A nanobody against a Treponema RelE/StbE family toxin

The target was a RelE/StbE family addiction module toxin from Treponema, or possibly one domain of it: MAYKVRIADTAKANLDEIIRYIAEKLSNSKAAVSLLADFEKCKNNLKDLPYMYPLCNDTRLQKKGYRRFLFYKNYVALYSINDKGKIVNILHIFYAECDYAKSV

The starting binder was a nanobody (VHH) of 122 residues: DVQLVESGGGLVQPGGSLRLSCAASGFTDDILMMGWFRQAPGKEREFIGAIYLGASKVFYAVSVKGRFTISRDNSKNTLYLQMNSLRPEDTAVYYCAASRRVESEPEDYQYWGQGTLVTVSS

Here is the predicted structure of the unmutated complex.
């Protein structure tokens, strides 16, 4: 049975900030569309394969069962799985060089 | 059924403004993009801009950035295109479109309106 994949408000805000930077400050709307296309592709995989991506490297996040996927060069999406409800929640999105464990 | 109906086209002088509307109905949860294209005579359809529905984020083609604004009224499921500082080269049929994919190419849009004509002329 397929999982429903949701984007938490925090992750939506992260996406908005990233897209605004790329599309507006770098004047590169095509790159911003490509980033979103790759994000949606990776997100769609979670409907049937919620465990396909590895656990977070950070010990605290790993104990919570948080997983992550990389997309579009060096962006990281952090997600949790609710097996009982068949829901995947995408919680945060960061640039990969960021110490995102401190911000979660 | 997904249906898109454009309105608001017409004749306007250079430097003028015009607002187009796209009334949408029958959307399913797998629609990811809603946007505007235009086609001048003898040309291919050109991407103008679109909104990514997952985060309500708008993208614009370089040719219209700063002059055109896309907005959406979620309560009425209506997409708007506000066109300012219009030029003769903006003359075209303007189309509303929707897609299950995050792309800017016409081939990746599955749903189209019939178009509304915008003429910019002295």
């Amino acid at each position: 049975m397929a999982y429903k994949v949701r984007i938490a408000d925090t992750a939506k805000a992260n996406l908005d900030e990233i897209i605004r930077y790329i599309a507006e400050k770098l004047s590169n709307s095509k790159a911003a569309v490509s980033l979103l296309a790759d994000f949606e592709k990776c997100k769609n995989n979670l409907k049937d394969l919620p465990y396909m991506y590895p656990l977070c490297n950070d010990t605290r996040l790993q104990k919570k069962g948080y997983r992550r996927f990389l997309f579009y060069k060096n962006y990281v999406a952090l997600y949790s799985i609710n097996d009982k409800g068949k829901i995947v929640n995408i919680l945060h999105i960061f640039y990969a060089e960021c110490d995102y464990a401190k911000s979660v | 059924d997904v249906q898109l109906v454009e309105s608001g086209g017409g004749l306007v002088q250079p430097g003028g403004s015009l607002r187009l509307s796209c009334a949408a109905s029958g959307f399913t949860d797998d629609i990811l993009m809603m946007g505007w294209f235009r086609q001048a005579p003898g040309k291919e359809r050109e991407f103008i801009g679109a909104i990514y529905l997952g985060a309500s984020k708008v993208f614009y083609a370089v040719s219209v950035k700063g002059r055109f604004t896309i907005s959406r009224d979620n309560s009425k499921n209506t997409l708007y295109l506000q066109m300012n500082s219009l030029r003769p080269e903006d003359t075209a049929v303007y189309y509303c479109a929707a897609s299950r994919r995050v792309e800017s190419e016409p081939e990746d849009y599955q749903y189209w309106g019939q178009g509304t004509l915008v003429t910019v002329s002295s």

The site lay mainly on two helical stretches of the target. One carried Lys12, Leu15, Asp16, Ile19, Arg20, Ala23 and Glu24, and the other Ala32, Val33, Leu36, Ala37 and Glu40. All structures and binding effects described here were computed, and experiments would be needed to confirm them. Each round made one edit to the best design so far, called the baseline. Residues are numbered sequentially along each chain, not by an antibody scheme.

Round 1. The binder's Tyr52, in CDR2, was changed to Phe. The starting design could not be placed reliably on the target, so the tyrosine's partners were unknown. After the edit, the binder showed a predicted loss in affinity relative to the baseline. Its placement remained uncertain, leaving no contacts to explain the cost of removing the hydroxyl.

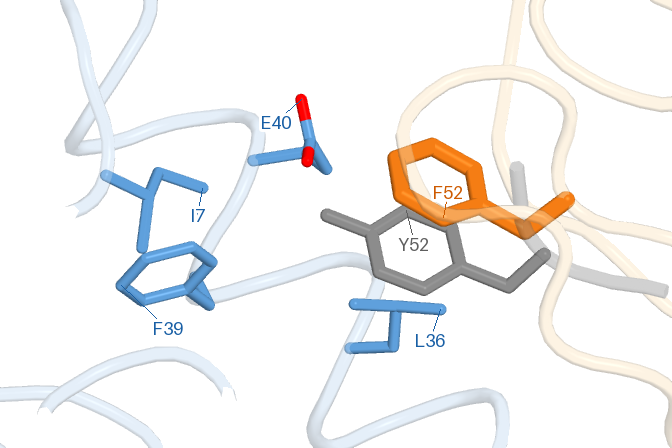
Tyr52 to Phe, with the old side chain in gray, the new one in orange, and target residues Ile7, Leu36, Phe39 and Glu40 in blue. Each close-up shows one of several predicted models, with close polar atoms joined by dashes; the text counts only contacts that most of the models share.

Round 2. The edit was Lys57 to Tyr, also in CDR2, where the lysine likewise had no assignable partners. With it, the target was predicted to be held far more tightly, and this design became the baseline. Tyr57 lay against the target's Ile19, Arg20, Ala23 and Glu24, hydrogen bonding to Glu24 through its side chain and to Asp16 through its backbone. A broad ring with a polar tip probably suited this partly nonpolar, partly charged surface.

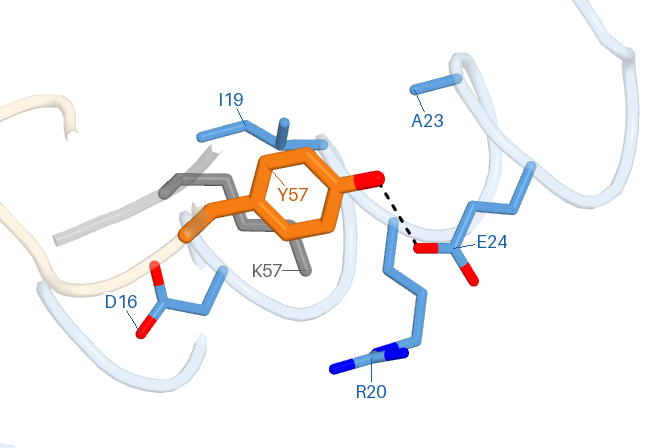
Lys57 to Tyr, with target residues Asp16, Ile19, Arg20, Ala23 and Glu24.

Round 3. Tyr57 to Phe removed the hydroxyl that had bonded to the target's Glu24. The modelled binder then held on more loosely than the baseline did. The ring still covered the target's Ile19, Arg20 and Ala23, but the Glu24 bond was gone, as were the bonds from binder residues 56 and 57 to Asp16. The hydroxyl may have helped to seat the whole loop.

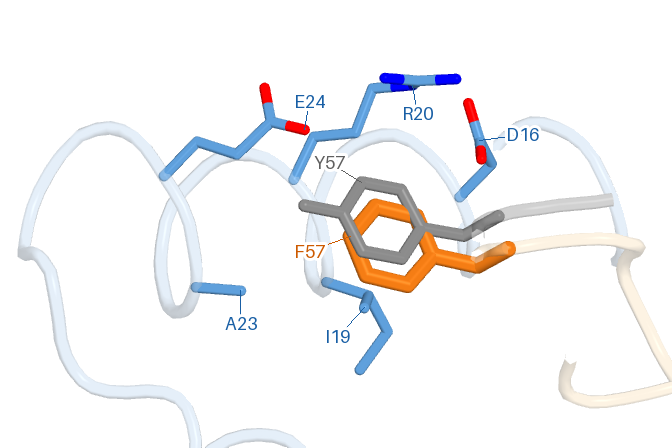
Tyr57 to Phe, beside the target's Asp16, Ile19, Arg20, Ala23 and Glu24.

Round 4. Val102 to Tyr altered a CDR3 residue that rested on the target's Val33, Leu36 and Ala37. The binder showed a large loss in computed affinity. Tyrosine kept Leu36 and Ala37 and hydrogen bonded to the target's Glu40, but left Val33. This nonpolar patch seemed better matched by a compact side chain.

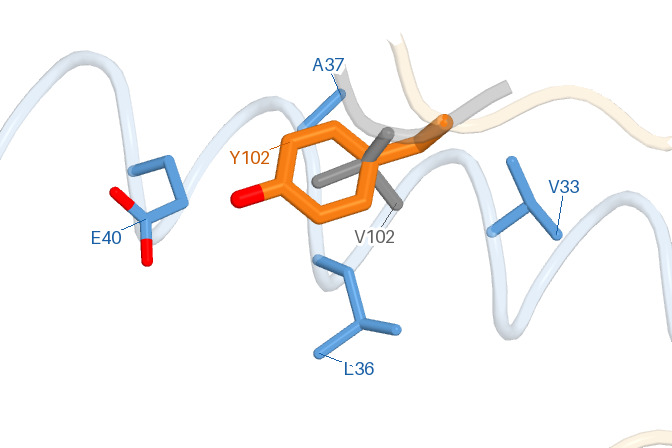
Val102 to Tyr, with target residues Val33, Leu36, Ala37 and Glu40.

Round 5. Leu32 to Lys changed a CDR1 residue that lay against the target's Glu40. With this edit, the target was expected to be held more weakly. Despite its opposite charge, lysine only grazed Glu40, and the binder's Ser56 lost a hydrogen bond to the target's Asp16. Packing had apparently been given up with no salt bridge in return.

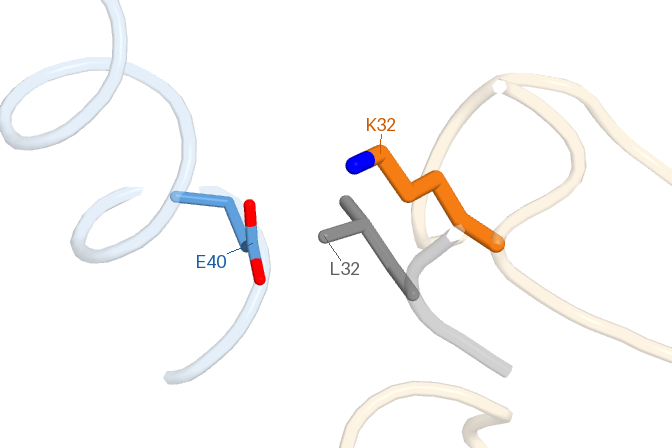
Leu32 to Lys, beside the target's Glu40.

Round 6. Ala55 to Ile enlarged a CDR2 residue that touched only the target's Lys12. Afterward the binder was predicted to hold on more tightly than the baseline did, and the edit was carried forward. Isoleucine reached the target's Leu15 and Asp16 as well as Lys12. The fuller fit of a medium-sized side chain presumably outweighed the accompanying loss of hydrogen bonds from the binder's Ser56 and Tyr57 to Asp16.

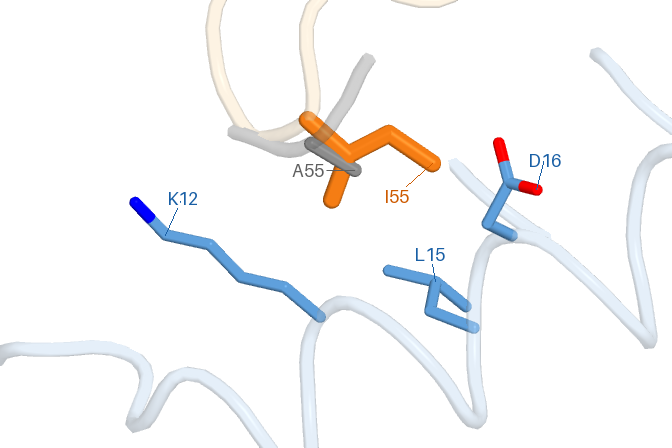
Ala55 to Ile, with target residues Lys12, Leu15 and Asp16.

Round 7. The edit was Tyr57 to Ile. In the new baseline, this tyrosine covered the target's Ile19 and Arg20 and bonded to Glu24. The binder showed a steep fall in predicted affinity. Isoleucine touched the target's Asp16 and Ile19 but neither Arg20 nor Glu24, probably because it lacked both the span of the ring and its hydroxyl.

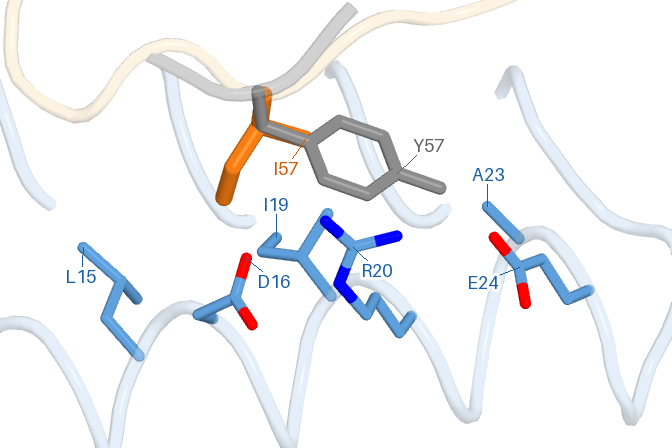
Tyr57 to Ile, among the target's Leu15, Asp16, Ile19, Arg20, Ala23 and Glu24.

Round 8. Tyr57 to Leu replaced the same ring with a differently branched side chain. In the model, the target was held far more weakly. Leucine preserved contact with the target's Ile19 and Arg20 but could not bond to Glu24, while the binder's Val102 gained contact with the target's Glu40. Since phenylalanine had cost less, albeit on an earlier baseline, the flat ring itself probably mattered.

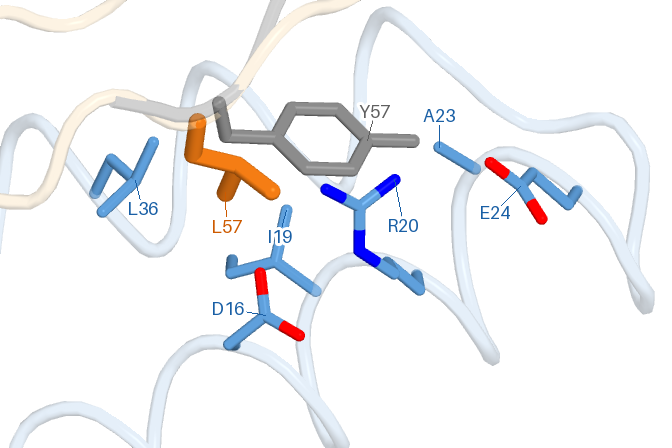
Tyr57 to Leu, with target residues Asp16, Ile19, Arg20, Ala23 and Glu24.

Round 9. Tyr57 to Glu put a carboxylate in place of the ring that reached the target's Glu24. The binder was computed to hold on far more loosely than the baseline did. Glutamate touched the target's Ile19 but sat near Asp16 and Glu24, so repulsion likely compounded the loss of the ring. New contacts, from the backbone of binder Tyr60 to target Ser29 and from binder Val102 to target Glu40, did not compensate.

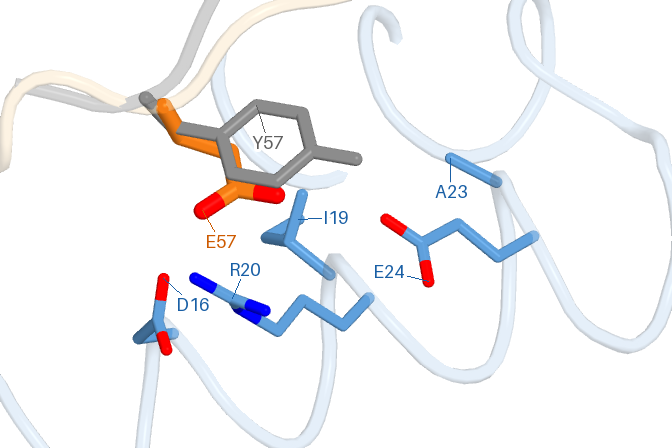
Tyr57 to Glu, beside the target's Asp16, Ile19, Arg20, Ala23 and Glu24.

Round 10. Ser104 to Leu changed a CDR3 residue that had no persistent partner on the target. The binder showed a predicted gain in affinity, and this variant became the baseline. Leucine settled against the target's Val33, which the binder's Val102 also touched. It probably extended that nonpolar contact, and there had been no interaction with the target to sacrifice.

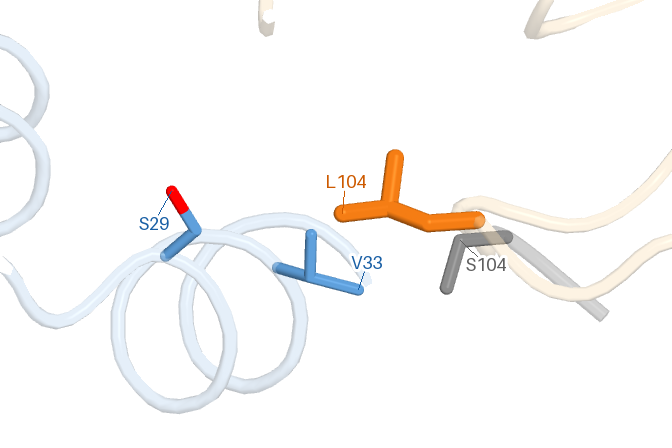
Ser104 to Leu, with target residues Ser29 and Val33.

Round 11. The edit was Tyr52 to Thr. In the baseline, this tyrosine lay on the target's Leu36 and Glu40 and hydrogen bonded to the latter. With threonine, the target was predicted to be held more weakly. The new residue scarcely reached Leu36, and the binder's Ile55 parted from the target's Asp16. Threonine's hydroxyl apparently sat too near the backbone to replace that of tyrosine.

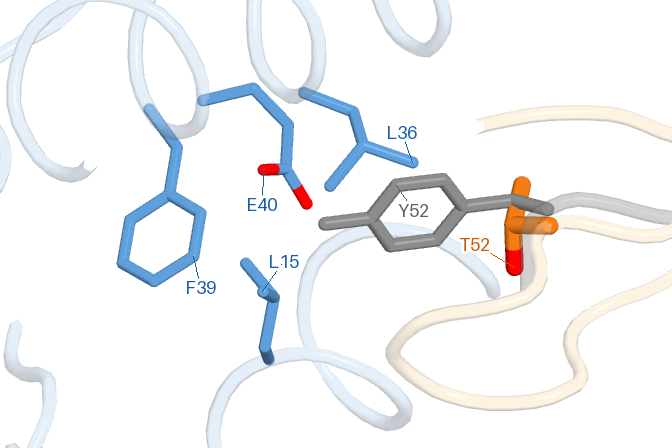
Tyr52 to Thr, with target residues Leu15, Leu36, Phe39 and Glu40.

Round 12. Tyr52 to Ala cut the same partner of the target's Leu36 and Glu40 back to a methyl group. The modelled binder held on more loosely than the baseline did. Alanine only brushed Leu36, the binder's Phe59 lost its contact with that residue, and Ile55 exchanged the target's Asp16 for Leu36. These shifts suggested that the ring also helped to position its CDR2 neighbors.

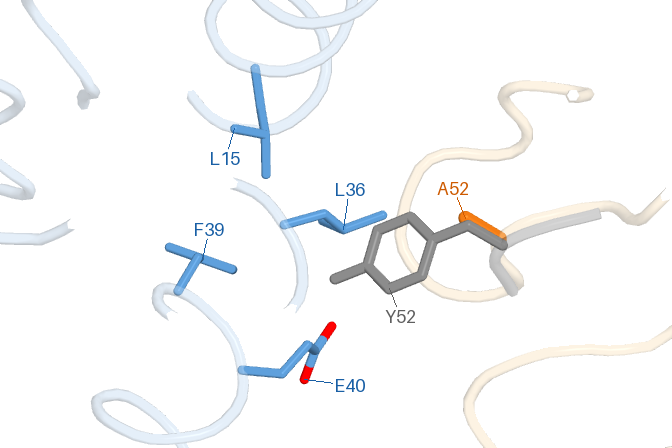
Tyr52 to Ala, beside the target's Leu15, Leu36, Phe39 and Glu40.

Round 13. Ile55 to Phe placed a ring where the binder met the target's Lys12, Leu15 and Asp16. The binder showed a loss in computed affinity. Yet phenylalanine kept those partners and added the target's Ile7, and the binder's Ser56 and Tyr57 regained their hydrogen bonds to Asp16. The contacts did not explain the result, although the ring may have been too bulky to sit comfortably.

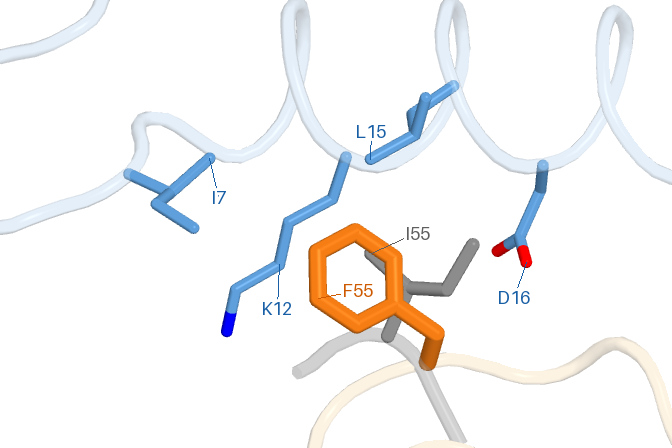
Ile55 to Phe, with target residues Ile7, Lys12, Leu15 and Asp16.

Round 14. Leu32 to Thr made the binder residue lying against the target's Glu40 smaller and more polar. With this edit, the target was expected to be held about equally tightly, and leucine was retained. Threonine maintained the packing on Glu40 that lysine had largely lost, so that contact seemed to matter more than hydrophobicity.

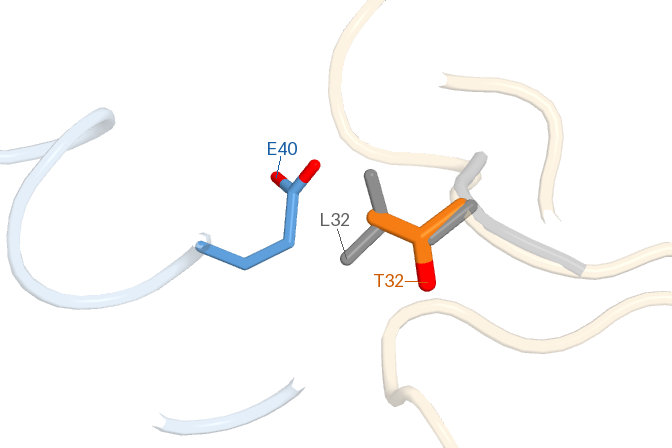
Leu32 to Thr, beside the target's Glu40.

Round 15. Tyr52 to Arg set a positive charge where the tyrosine had met the target's Leu36 and Glu40. The binder was predicted to hold on far more loosely than the baseline did. Arginine kept Leu36 and formed a salt bridge with Glu40, but came close to the target's Lys43. Although the binder's Ser56 and Tyr57 bonded again to the target's Asp16, Ile55 lost Leu15 and Asp16, and Phe59 lost Leu36. Repulsion and disturbed packing probably outweighed the salt bridge.

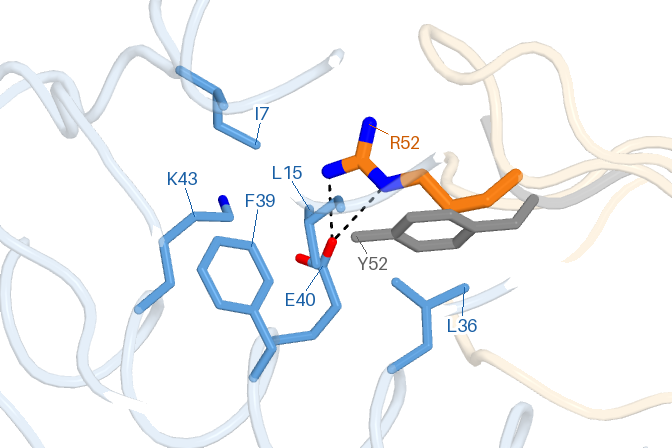
Tyr52 to Arg, among the target's Ile7, Leu15, Leu36, Phe39, Glu40 and Lys43.

Round 16. Val102 to Tyr was tried again, now with Ile55 and Leu104 in the binder and the valine still on the target's Val33, Leu36 and Ala37. The binder showed a large predicted loss in affinity. As before, tyrosine traded Val33 for contact and a hydrogen bond with the target's Glu40, which strengthened the inference that this patch favored a compact residue.

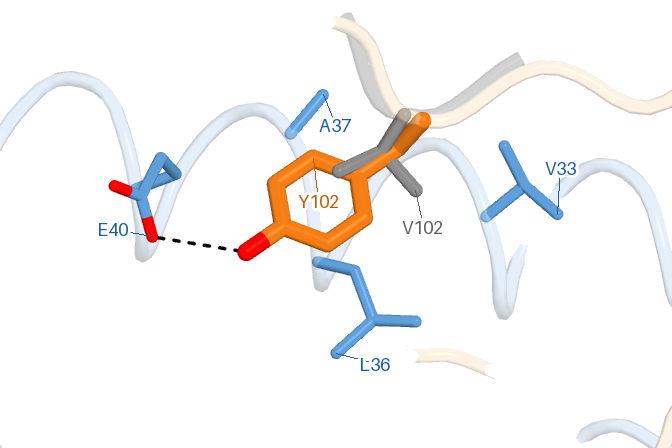
Val102 to Tyr, beside the target's Val33, Leu36, Ala37 and Glu40.

Round 17. Tyr52 to Leu substituted an aliphatic side chain for the ring on the target's Leu36 and Glu40. In the model, the target was held far more weakly. Leucine kept only Leu36, and the binder's Ile55 left the target's Lys12, Leu15 and Asp16 for Leu36. Binder Lys65 gained a salt bridge to target Glu24, and binder Val102 reached Glu40. As with arginine, the greater disturbance of Ile55 might explain why leucine cost more than alanine or threonine.

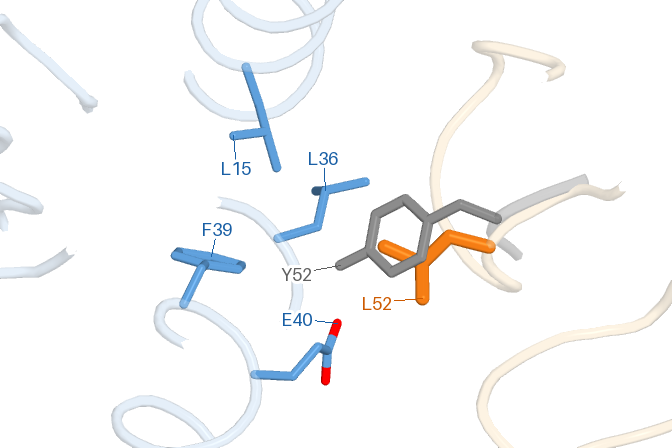
Tyr52 to Leu, with target residues Leu15, Leu36, Phe39 and Glu40.

Round 18. Ile55 to Asn introduced a polar side chain of similar size where isoleucine touched the target's Lys12, Leu15 and Asp16. The binder was computed to hold on about as tightly as the baseline did, and isoleucine stayed. Asparagine rested on Lys12 and hydrogen bonded to its backbone, which plausibly made up for the reduced packing.

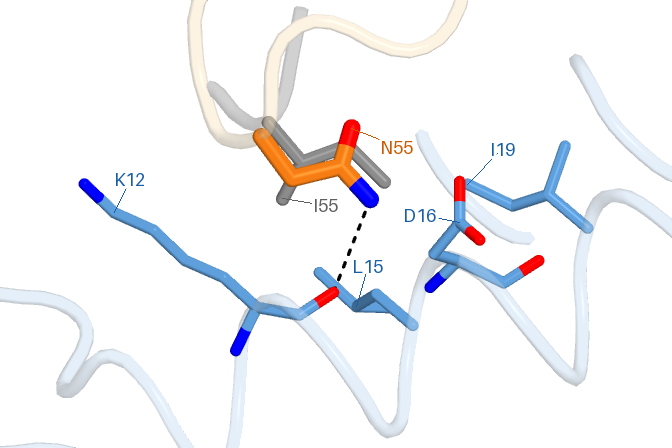
Ile55 to Asn, with target residues Lys12, Leu15, Asp16 and Ile19.

The best design of the series combined Lys57 to Tyr, Ala55 to Ile and Ser104 to Leu: DVQLVESGGGLVQPGGSLRLSCAASGFTDDILMMGWFRQAPGKEREFIGAIYLGISYVFYAVSVKGRFTISRDNSKNTLYLQMNSLRPEDTAVYYCAASRRVELEPEDYQYWGQGTLVTVSS

It was predicted to bind far more tightly than the starting design, and its interface was modelled with confidence.

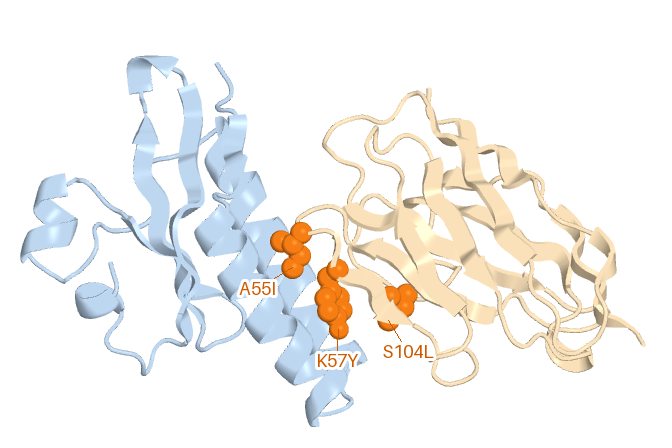
The whole final complex, with the target in pale blue, the binder in pale orange, and the side chains that differ from the start as orange spheres.

For this target, the predictions favored a binder anchored by two CDR2 tyrosines, each laying its ring on a helix and offering its hydroxyl to a glutamate. Tyr57 met the target's Ile19, Arg20 and Glu24, while Tyr52 met Leu36 and Glu40, and no alternative tried at either position matched them. The binder's Phe59 spanned the target's Ile19, Ala32, Val33 and Leu36, although no edit tested its contribution.

Around these anchors, the predictions favored a compact valine at binder position 102 and leucine at 104, both on the nonpolar patch around the target's Val33. Position 55 did best with a medium-sized residue, Ile or Asn, against the target's Lys12, and position 32 accepted Leu or Thr against Glu40. They disfavored the larger aromatic residues tried at 55 and 102, the aliphatic replacements for either tyrosine, and the charged residues tried at 32, 52 and 57. An added hydrogen bond or salt bridge was a poor guide to predicted affinity when it came at the expense of established packing.